# Minibinder substitutions against a YCII-related domain

A phenylalanine projecting from a helix is the landmark of this site on the YCII-related domain-containing protein from Actinomycetes. Beside it lies a stretch of sheet rich in glycine, with tryptophans close by. All structures and outcomes described here are predictions from models, and none has been checked at the bench.

Target sequence: MQYFLTVHGRKDINAYDSDEEMRAAFERVGKFNQKLQDNGHWVMGGGLVPPEQAVTIMPDGTQDAAPYYDAETFPSGFWIIEVEDENQAIDLSHEAAKACAQGVEMRAIAD

Starting binder: SNSKKLQKVKKDPRLQKVAKKAKDDSKAMLTNMLQTIQMGIAQGASLSIPIELYEDKLKEVDEKNKDAREVLKVLIELLKEADAQ

Co-folded model of the target and the binder:
Amino acid sequence: MQYFLTVHGRKDINAYDSDEEMRAAFERVGKFNQKLQDNGHWVMGGGLVPPEQAVTIMPDGTQDAAPYYDAETFPSGFWIIEVEDENQAIDLSHEAAKACAQGVEMRAIAD
Amino acid sequence: SNSKKLQKVKKDPRLQKVAKKAKDDSKAMLTNMLQTIQMGIAQGASLSIPIELYEDKLKEVDEKNKDAREVLKVLIELLKEADAQ
Repeated sequence: MQYFLTVHGRKDINAYDSDEEMRAAFERVGKFNQKLQDNGHWVMGGGLVPPEQAVTIMPDGTQDAAPYYDAETFPSGFWIIEVEDENQAIDLSHEAAKACAQGVEMRAIAD
Repeated sequence: SNSKKLQKVKKDPRLQKVAKKAKDDSKAMLTNMLQTIQMGIAQGASLSIPIELYEDKLKEVDEKNKDAREVLKVLIELLKEADAQ
């Protein structure tokens, strides 16, 4: 089963209070990513550019240099993970949230 | 921007050459490092953060694992060049 995990940032707020905290988060995320790979859970992952660099395209052909939602929070990173069941996805999502020190949403990829 | 600098690092022929020659474990390590850097930059990290962390990682890599050491050295060099721009 595959789950889509998103890490969420807040507009105009630094994710971390200091360079030291940011370095610590970077190290934890790297270890988490390695664990996912070693245990066969890694499908893909990455960072997203800020929402100010998003482009929204509508069916009528309109194109706006803006995110789709006008929201206070936005996805800043993601994983796709391979798991045996929902409980495993929940456990890994807890680890992801602790590694990032940020909110993580998990959603199953429909079969 | 640091996102554009990372894209130049990823496309640099020196990195692509060492990645192509690398064993599967070292290719996976490089993929993990590049994805982690991309995630960190999205959270506001400067390039100095992965440089320092991967310099420390290089100290921990077995000297006999020449493959992993070469990948790390090339990546660190390219990150430093990009950070200096």

At the start, the binder's helices 3 and 4 meet around that phenylalanine, target Phe26. Helix 3 also crosses the sheet, while helix 4 runs past target Met22 and Arg23. Every substitution is in the binder, and each mutant is compared with the parent sequence, meaning the best design up to that point.

## The sheet pocket and the neighbouring helix

Combining p.Asn32His with p.Met39His gives a mutant that scores below the parent sequence. In the parent, binder Asn32 rests against target Asn33 and hydrogen-bonds to Gln34, while binder Met39 reaches into a pocket at target Gly46 and Trp79. The mutant cannot be placed reliably on the target, so its contacts are unknown and neither histidine can be singled out.

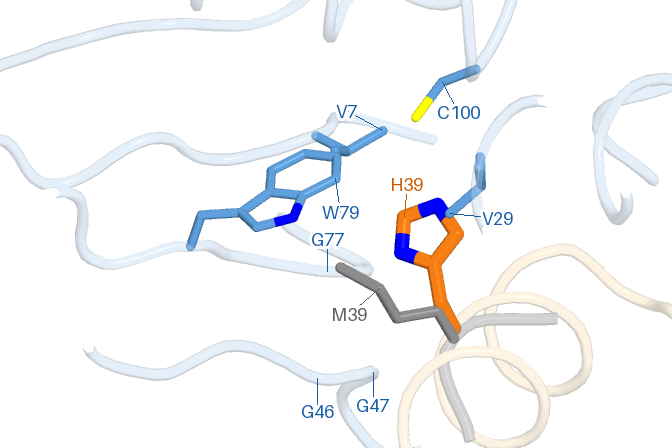
The p.Met39His site among target Val29, Gly46 and Trp79, with the old side chain gray, the new one orange and target residues blue. The close-ups each come from a single predicted structure, whose polar contacts are dashed; some don't hold up in repeat predictions, and the text doesn't count them.

With p.Met39Arg and p.Glu52Lys, the modelled interface deteriorates. No dependable binding position emerges. Arginine may suit the largely nonpolar pocket poorly, and lysine reverses the charge that pairs binder Glu52 with target Arg23, so either could be responsible.

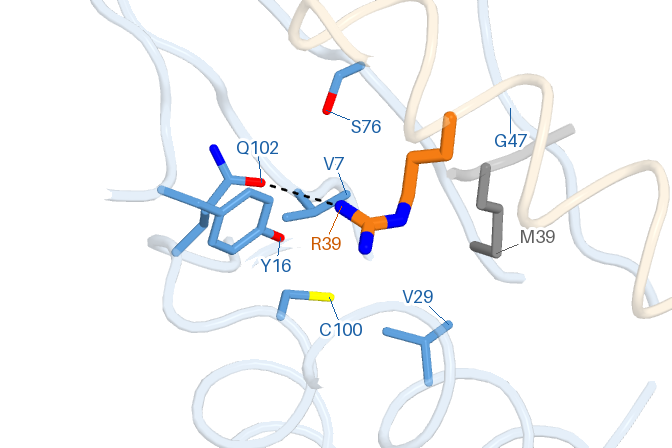
The p.Met39Arg substitution with target Val7, Tyr16, Val29 and Ser76.

The helix 4 pair p.Glu52Asp and p.Tyr54Arg comes out behind in the prediction. It shortens the acid that bridges to target Arg23 and puts a charge in place of a tyrosine that only grazes target Phe26. The resulting complex is too uncertain to show which change matters.

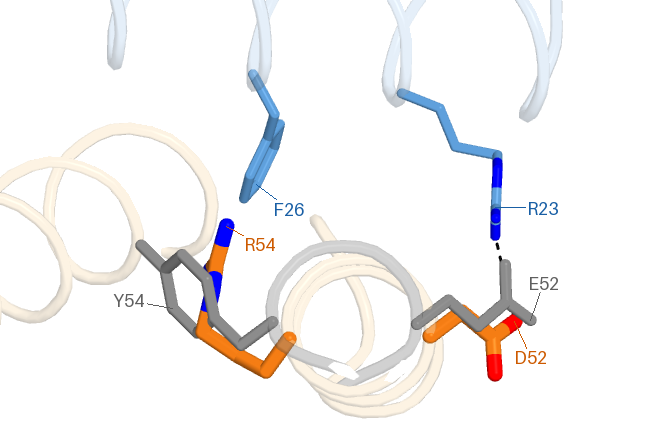
The p.Glu52Asp and p.Tyr54Arg substitutions with target Arg23 and Phe26.

On its own, p.Met39Phe scores about level with the parent sequence and is not retained. The ring keeps methionine's contact with target Trp79 and exchanges Gly46 for Val7, Val29, Gly77 and Cys100. The pocket seems to accept a bulkier hydrophobic group without rewarding it.

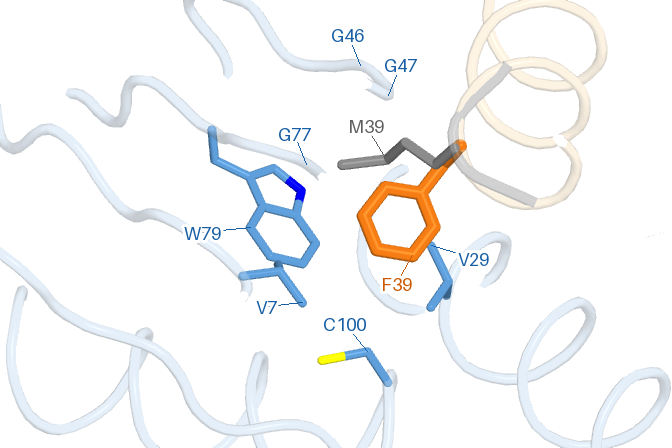
The p.Met39Phe site surrounded by target Val7, Val29, Trp79 and Cys100.

The prediction hardly moves with p.Ile37Leu in helix 3. Either isomer leans on target Phe26, suggesting some freedom of shape here. Elsewhere, binder Ala45 gains contact with that ring and binder Leu53 loses touch with target Glu27. Isoleucine stays.

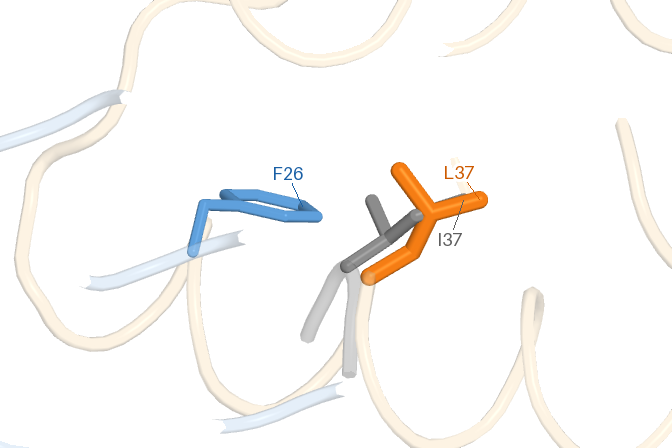
The p.Ile37Leu substitution beside target Phe26.

Introducing p.Met39Glu is predicted to weaken binding. Where methionine sits against target Gly46 and Trp79, glutamate only skims the pocket. Binder Asn32 also loses its hydrogen bond to target Gln34, although contacts form elsewhere. Since phenylalanine is tolerated, the likely problem is the cost of drawing a charge out of water into nonpolar surroundings.

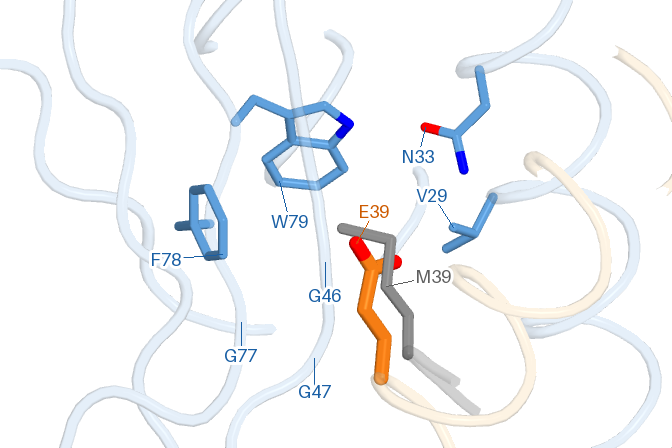
The p.Met39Glu site with target Val29, Gly46, Gly77 and Trp79.

In helix 4, p.Ile49Arg scores far below the parent sequence. Isoleucine nestles among target Met22, Arg23 and Phe26, whereas the mutant has no trustworthy placement. Arginine plausibly disrupts this hydrophobic patch and brings a like charge close to target Arg23.

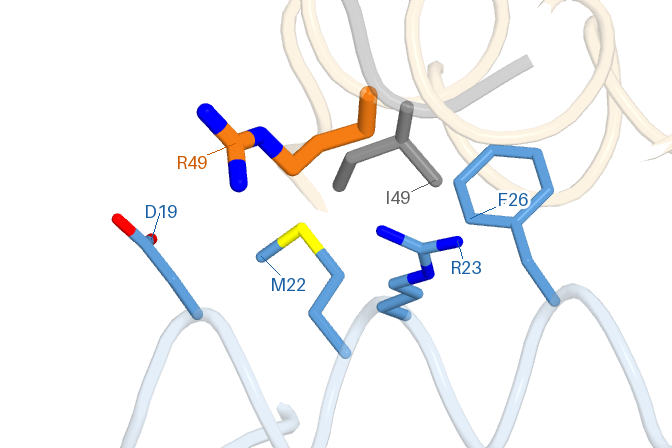
The p.Ile49Arg substitution with target Asp19, Met22, Arg23 and Phe26.

## The polar rim and the glycine-rich strand

At the end of helix 3, p.Gln43Ser leaves predicted binding essentially unchanged. Glutamine touches target Ala15 and Tyr16 and hydrogen-bonds to Ser76, while serine bonds to target Gln102 instead. Binder Gln35 also loses its bond to the backbone of target Gly45. The new bond may offset these losses, and the starting binder remains the parent sequence.

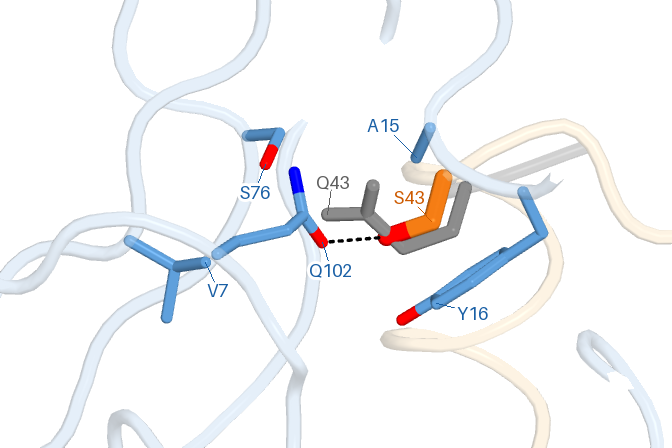
The p.Gln43Ser site with target Ala15, Tyr16, Ser76 and Gln102.

With p.Gln35Met, also in helix 3, the modelled interface improves. Methionine keeps glutamine's contact with target Trp42, gives up the hydrogen bond to the Gly45 backbone, and lies across Gly45 and Gly46. Binder Ala45 also meets target Phe26. Glycines leave a strand's face open, and a flexible nonpolar chain probably covers it better than an amide does. This mutant becomes the parent sequence.

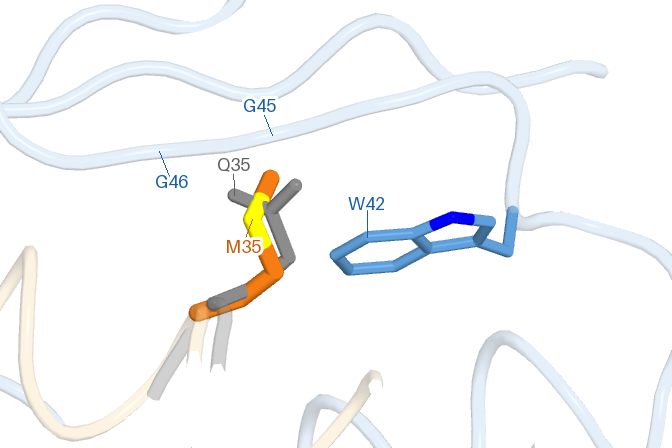
The p.Gln35Met substitution with target Trp42, Gly45 and Gly46.

Together, p.Asn32His and p.Met39Glu come out behind this new parent in the prediction. Binder residue 32 trades a hydrogen bond to the backbone of target Gly30 for contacts with Asn33, Gln37 and Trp42. Binder residue 39 shifts from target Gly46 and Trp79 to Val7 and Ser76. Binder Gln38 engages target Leu48, but hydrogen bonds to target Asn33 and Gln102 disappear. The result agrees with that for glutamate alone, leaving the histidine's effect unresolved.

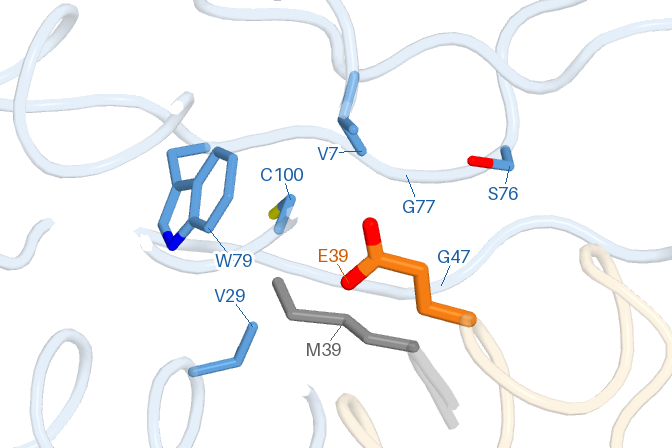
The p.Met39Glu substitution with target Val7, Ser76 and Trp79.

Earlier in helix 3, p.Ala28His makes no appreciable difference to the prediction and is not carried forward. Both side chains merely brush target Gln37, which suggests a peripheral position. Binder Gln43 loses the hydrogen bond it makes to target Gln102 in this parent, at no evident cost.

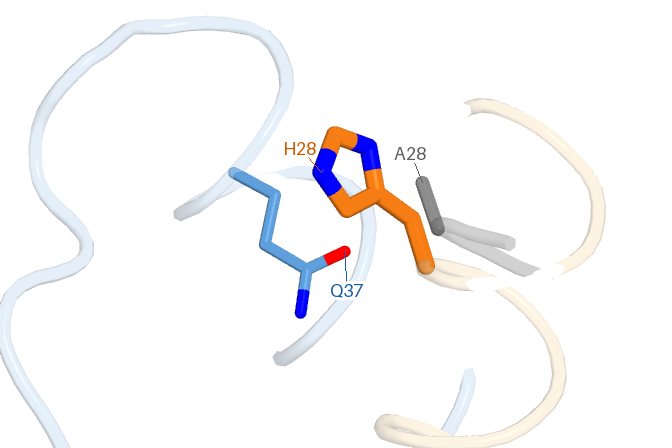
The p.Ala28His site next to target Gln37.

Shortening the amide with p.Gln43Asn is predicted to strengthen binding greatly. In this parent, glutamine touches target Ala15 and hydrogen-bonds to Ser76 and Gln102. Asparagine retains the Gln102 bond and settles against target Tyr16. Along the helix, binder Met35 reaches target Trp79, and binder Met39 moves from target Gly46 to Val29. Binder Thr36 loses its bond to target Asn33, and binder Ile37 leaves target Phe26. The shorter side chain may let the whole helix seat more favorably. Asn43 joins Met35 in the parent sequence.

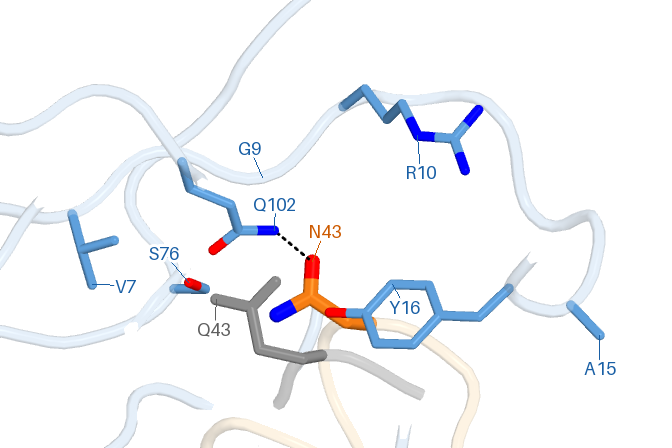
The p.Gln43Asn substitution among target Ala15, Tyr16, Ser76 and Gln102.

## Around target Tyr16, Met22 and Phe26

In the loop between binder helices 3 and 4, p.Gly44Phe makes the modelled interface deteriorate sharply. Glycine scarcely reaches target Met22, whereas phenylalanine presses against Met22 and Phe26. However, binder Met35 loses target Gly46 and Trp79, and hydrogen bonds around target Asn33 rearrange. The ring may lever helix 3 out of position, or the turn may need glycine's backbone freedom.

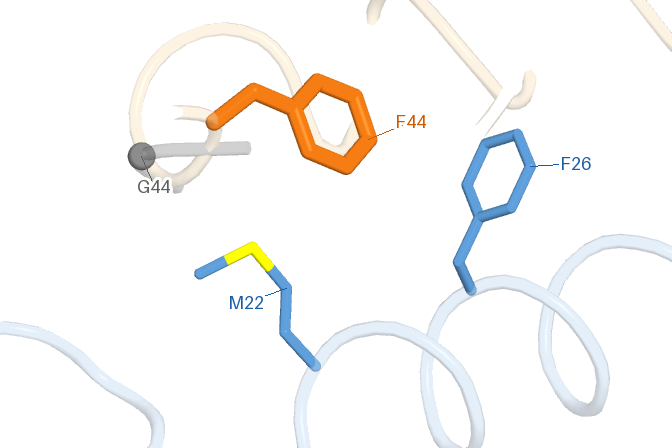
The p.Gly44Phe site with target Met22 and Phe26, the old binder superimposed on the new pose.

The p.Asn43Ser mutant falls far behind in the prediction. Serine preserves the hydrogen bond to target Gln102 but lacks the Tyr16 contact. Binder Met39 returns from target Val29 to Trp79, and binder Thr36 regains its bond to target Asn33. This fits the earlier tie between serine and glutamine. Because the starting glutamine also touches Tyr16, asparagine's advantage probably lies in how it positions the helix as well as in that contact.

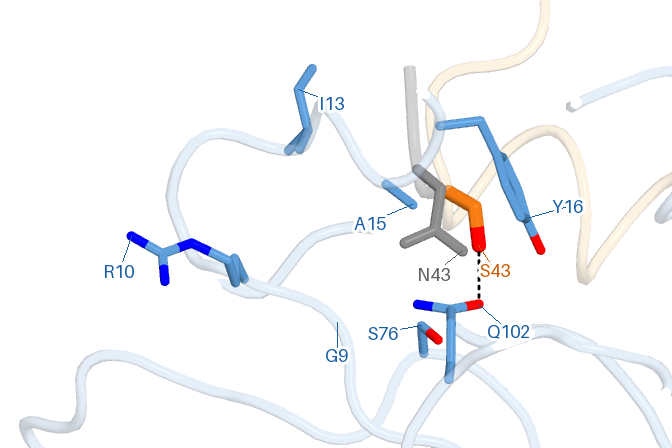
The p.Asn43Ser substitution with target Tyr16, Ser76 and Gln102.

A mutant carrying p.Leu6Val and p.Thr36Val scores above the parent sequence. Binder residue 6, in helix 1, has no persistent target contact in either form, and binder residue 36 meets target Phe26 and Val29 both before and after. The contacts therefore do not explain the gain. Replacing threonine's hydroxyl with a methyl may suit those nonpolar neighbours, but neither substitution is examined alone. Both are carried forward.

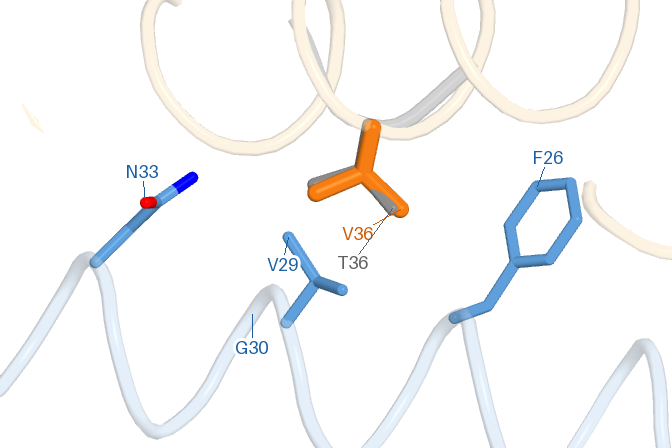
The p.Thr36Val site with target Phe26, Val29, Gly30 and Asn33.

Back in the loop, p.Ala45Tyr is predicted to weaken binding severely. Tyrosine keeps alanine's contacts with target Met22 and Phe26 and adds Tyr16, so no lost contact accounts for the result. Crowding of a closely fitting turn is one possibility.

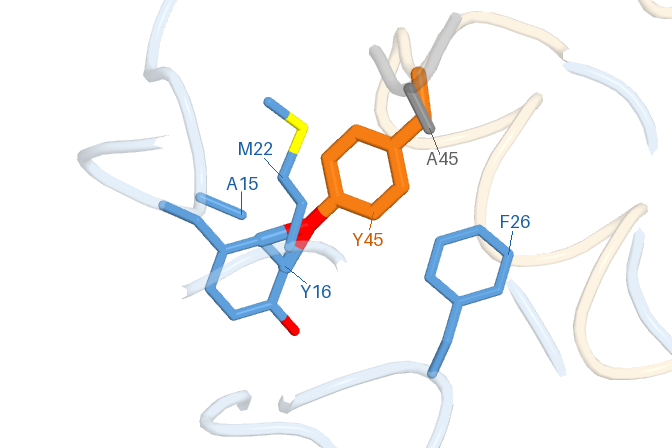
The p.Ala45Tyr substitution with target Tyr16, Met22 and Phe26.

## The strand and its adjoining loop

Pairing p.Met35Leu with p.Ala45Pro causes the modelled interface to deteriorate markedly. Leucine still covers target Trp42, Gly45 and Gly46 but misses Trp79, which binder Met39 now touches. Proline loses alanine's hold on target Met22 and Phe26. Binder Ala28 and Gln38 also lose their hydrogen bonds to target Gln37 and Leu48, respectively. Leucine's shorter reach, proline's rigid backbone or both could be the cause.

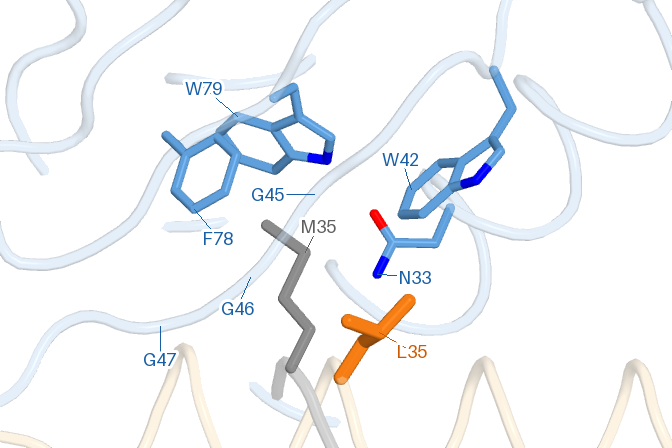
The p.Met35Leu site with target Trp42, Gly45, Gly46 and Trp79.

With p.Ala42Leu in helix 3, the mutant roughly ties with the parent sequence in the prediction. Alanine makes only glancing contacts here, while leucine lies against target Val49, Pro50, Phe74 and Ser76. Binder Ser1 loses its hydrogen bond to target Gln53. There appears to be room for bulk but no net benefit, and alanine stays.

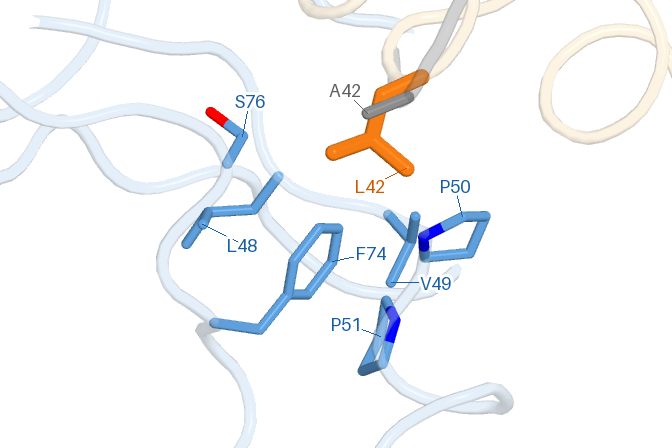
The p.Ala42Leu substitution with target Val49, Pro50, Phe74 and Ser76.

## The whole interface

The best design overall carries p.Leu6Val, p.Gln35Met, p.Thr36Val and p.Gln43Asn. It comes out far ahead of the starting binder in the prediction, and its interface is modelled with confidence.

Final binder: SNSKKVQKVKKDPRLQKVAKKAKDDSKAMLTNMLMVIQMGIANGASLSIPIELYEDKLKEVDEKNKDAREVLKVLIELLKEADAQ

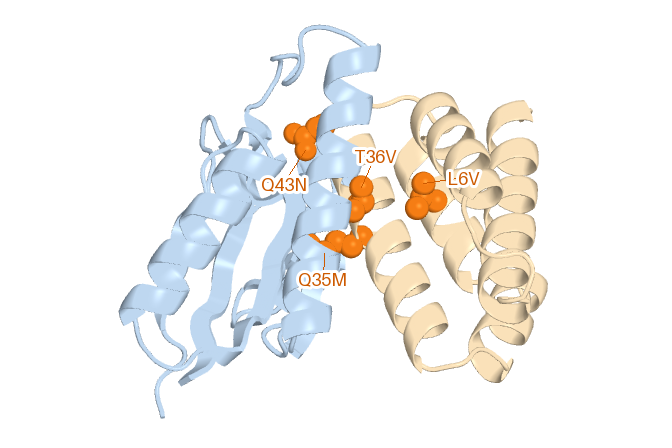
The final complex, with the target pale blue, the binder pale orange and side chains that differ from the start shown as orange spheres.

The predictions favor a helix with a nonpolar centre laid across the target's sheet. Methionine at binder position 35 spans target Trp42, Gly45, Gly46 and Trp79. Binder position 39 suits a hydrophobic residue, either methionine or phenylalanine. Valine at 36 fits against target Phe26 and Val29, although its benefit cannot be separated from that of valine at 6.

Polar groups flank this centre. At binder position 43, near target Gln102, asparagine is strongly preferred to glutamine or serine. Binder Asn32 hydrogen-bonds to target Gly30 and Asn33, and binder Gln38 to the backbone of target Leu48. Binder Ala45, Ile49, Pro50 and Leu53 give target Phe26 a nonpolar surround, while binder Asp56 pairs with target Arg23.

The models argue against charge at binder positions 39 and 49 and against large aromatic rings at loop positions 44 and 45, even where those rings add contacts.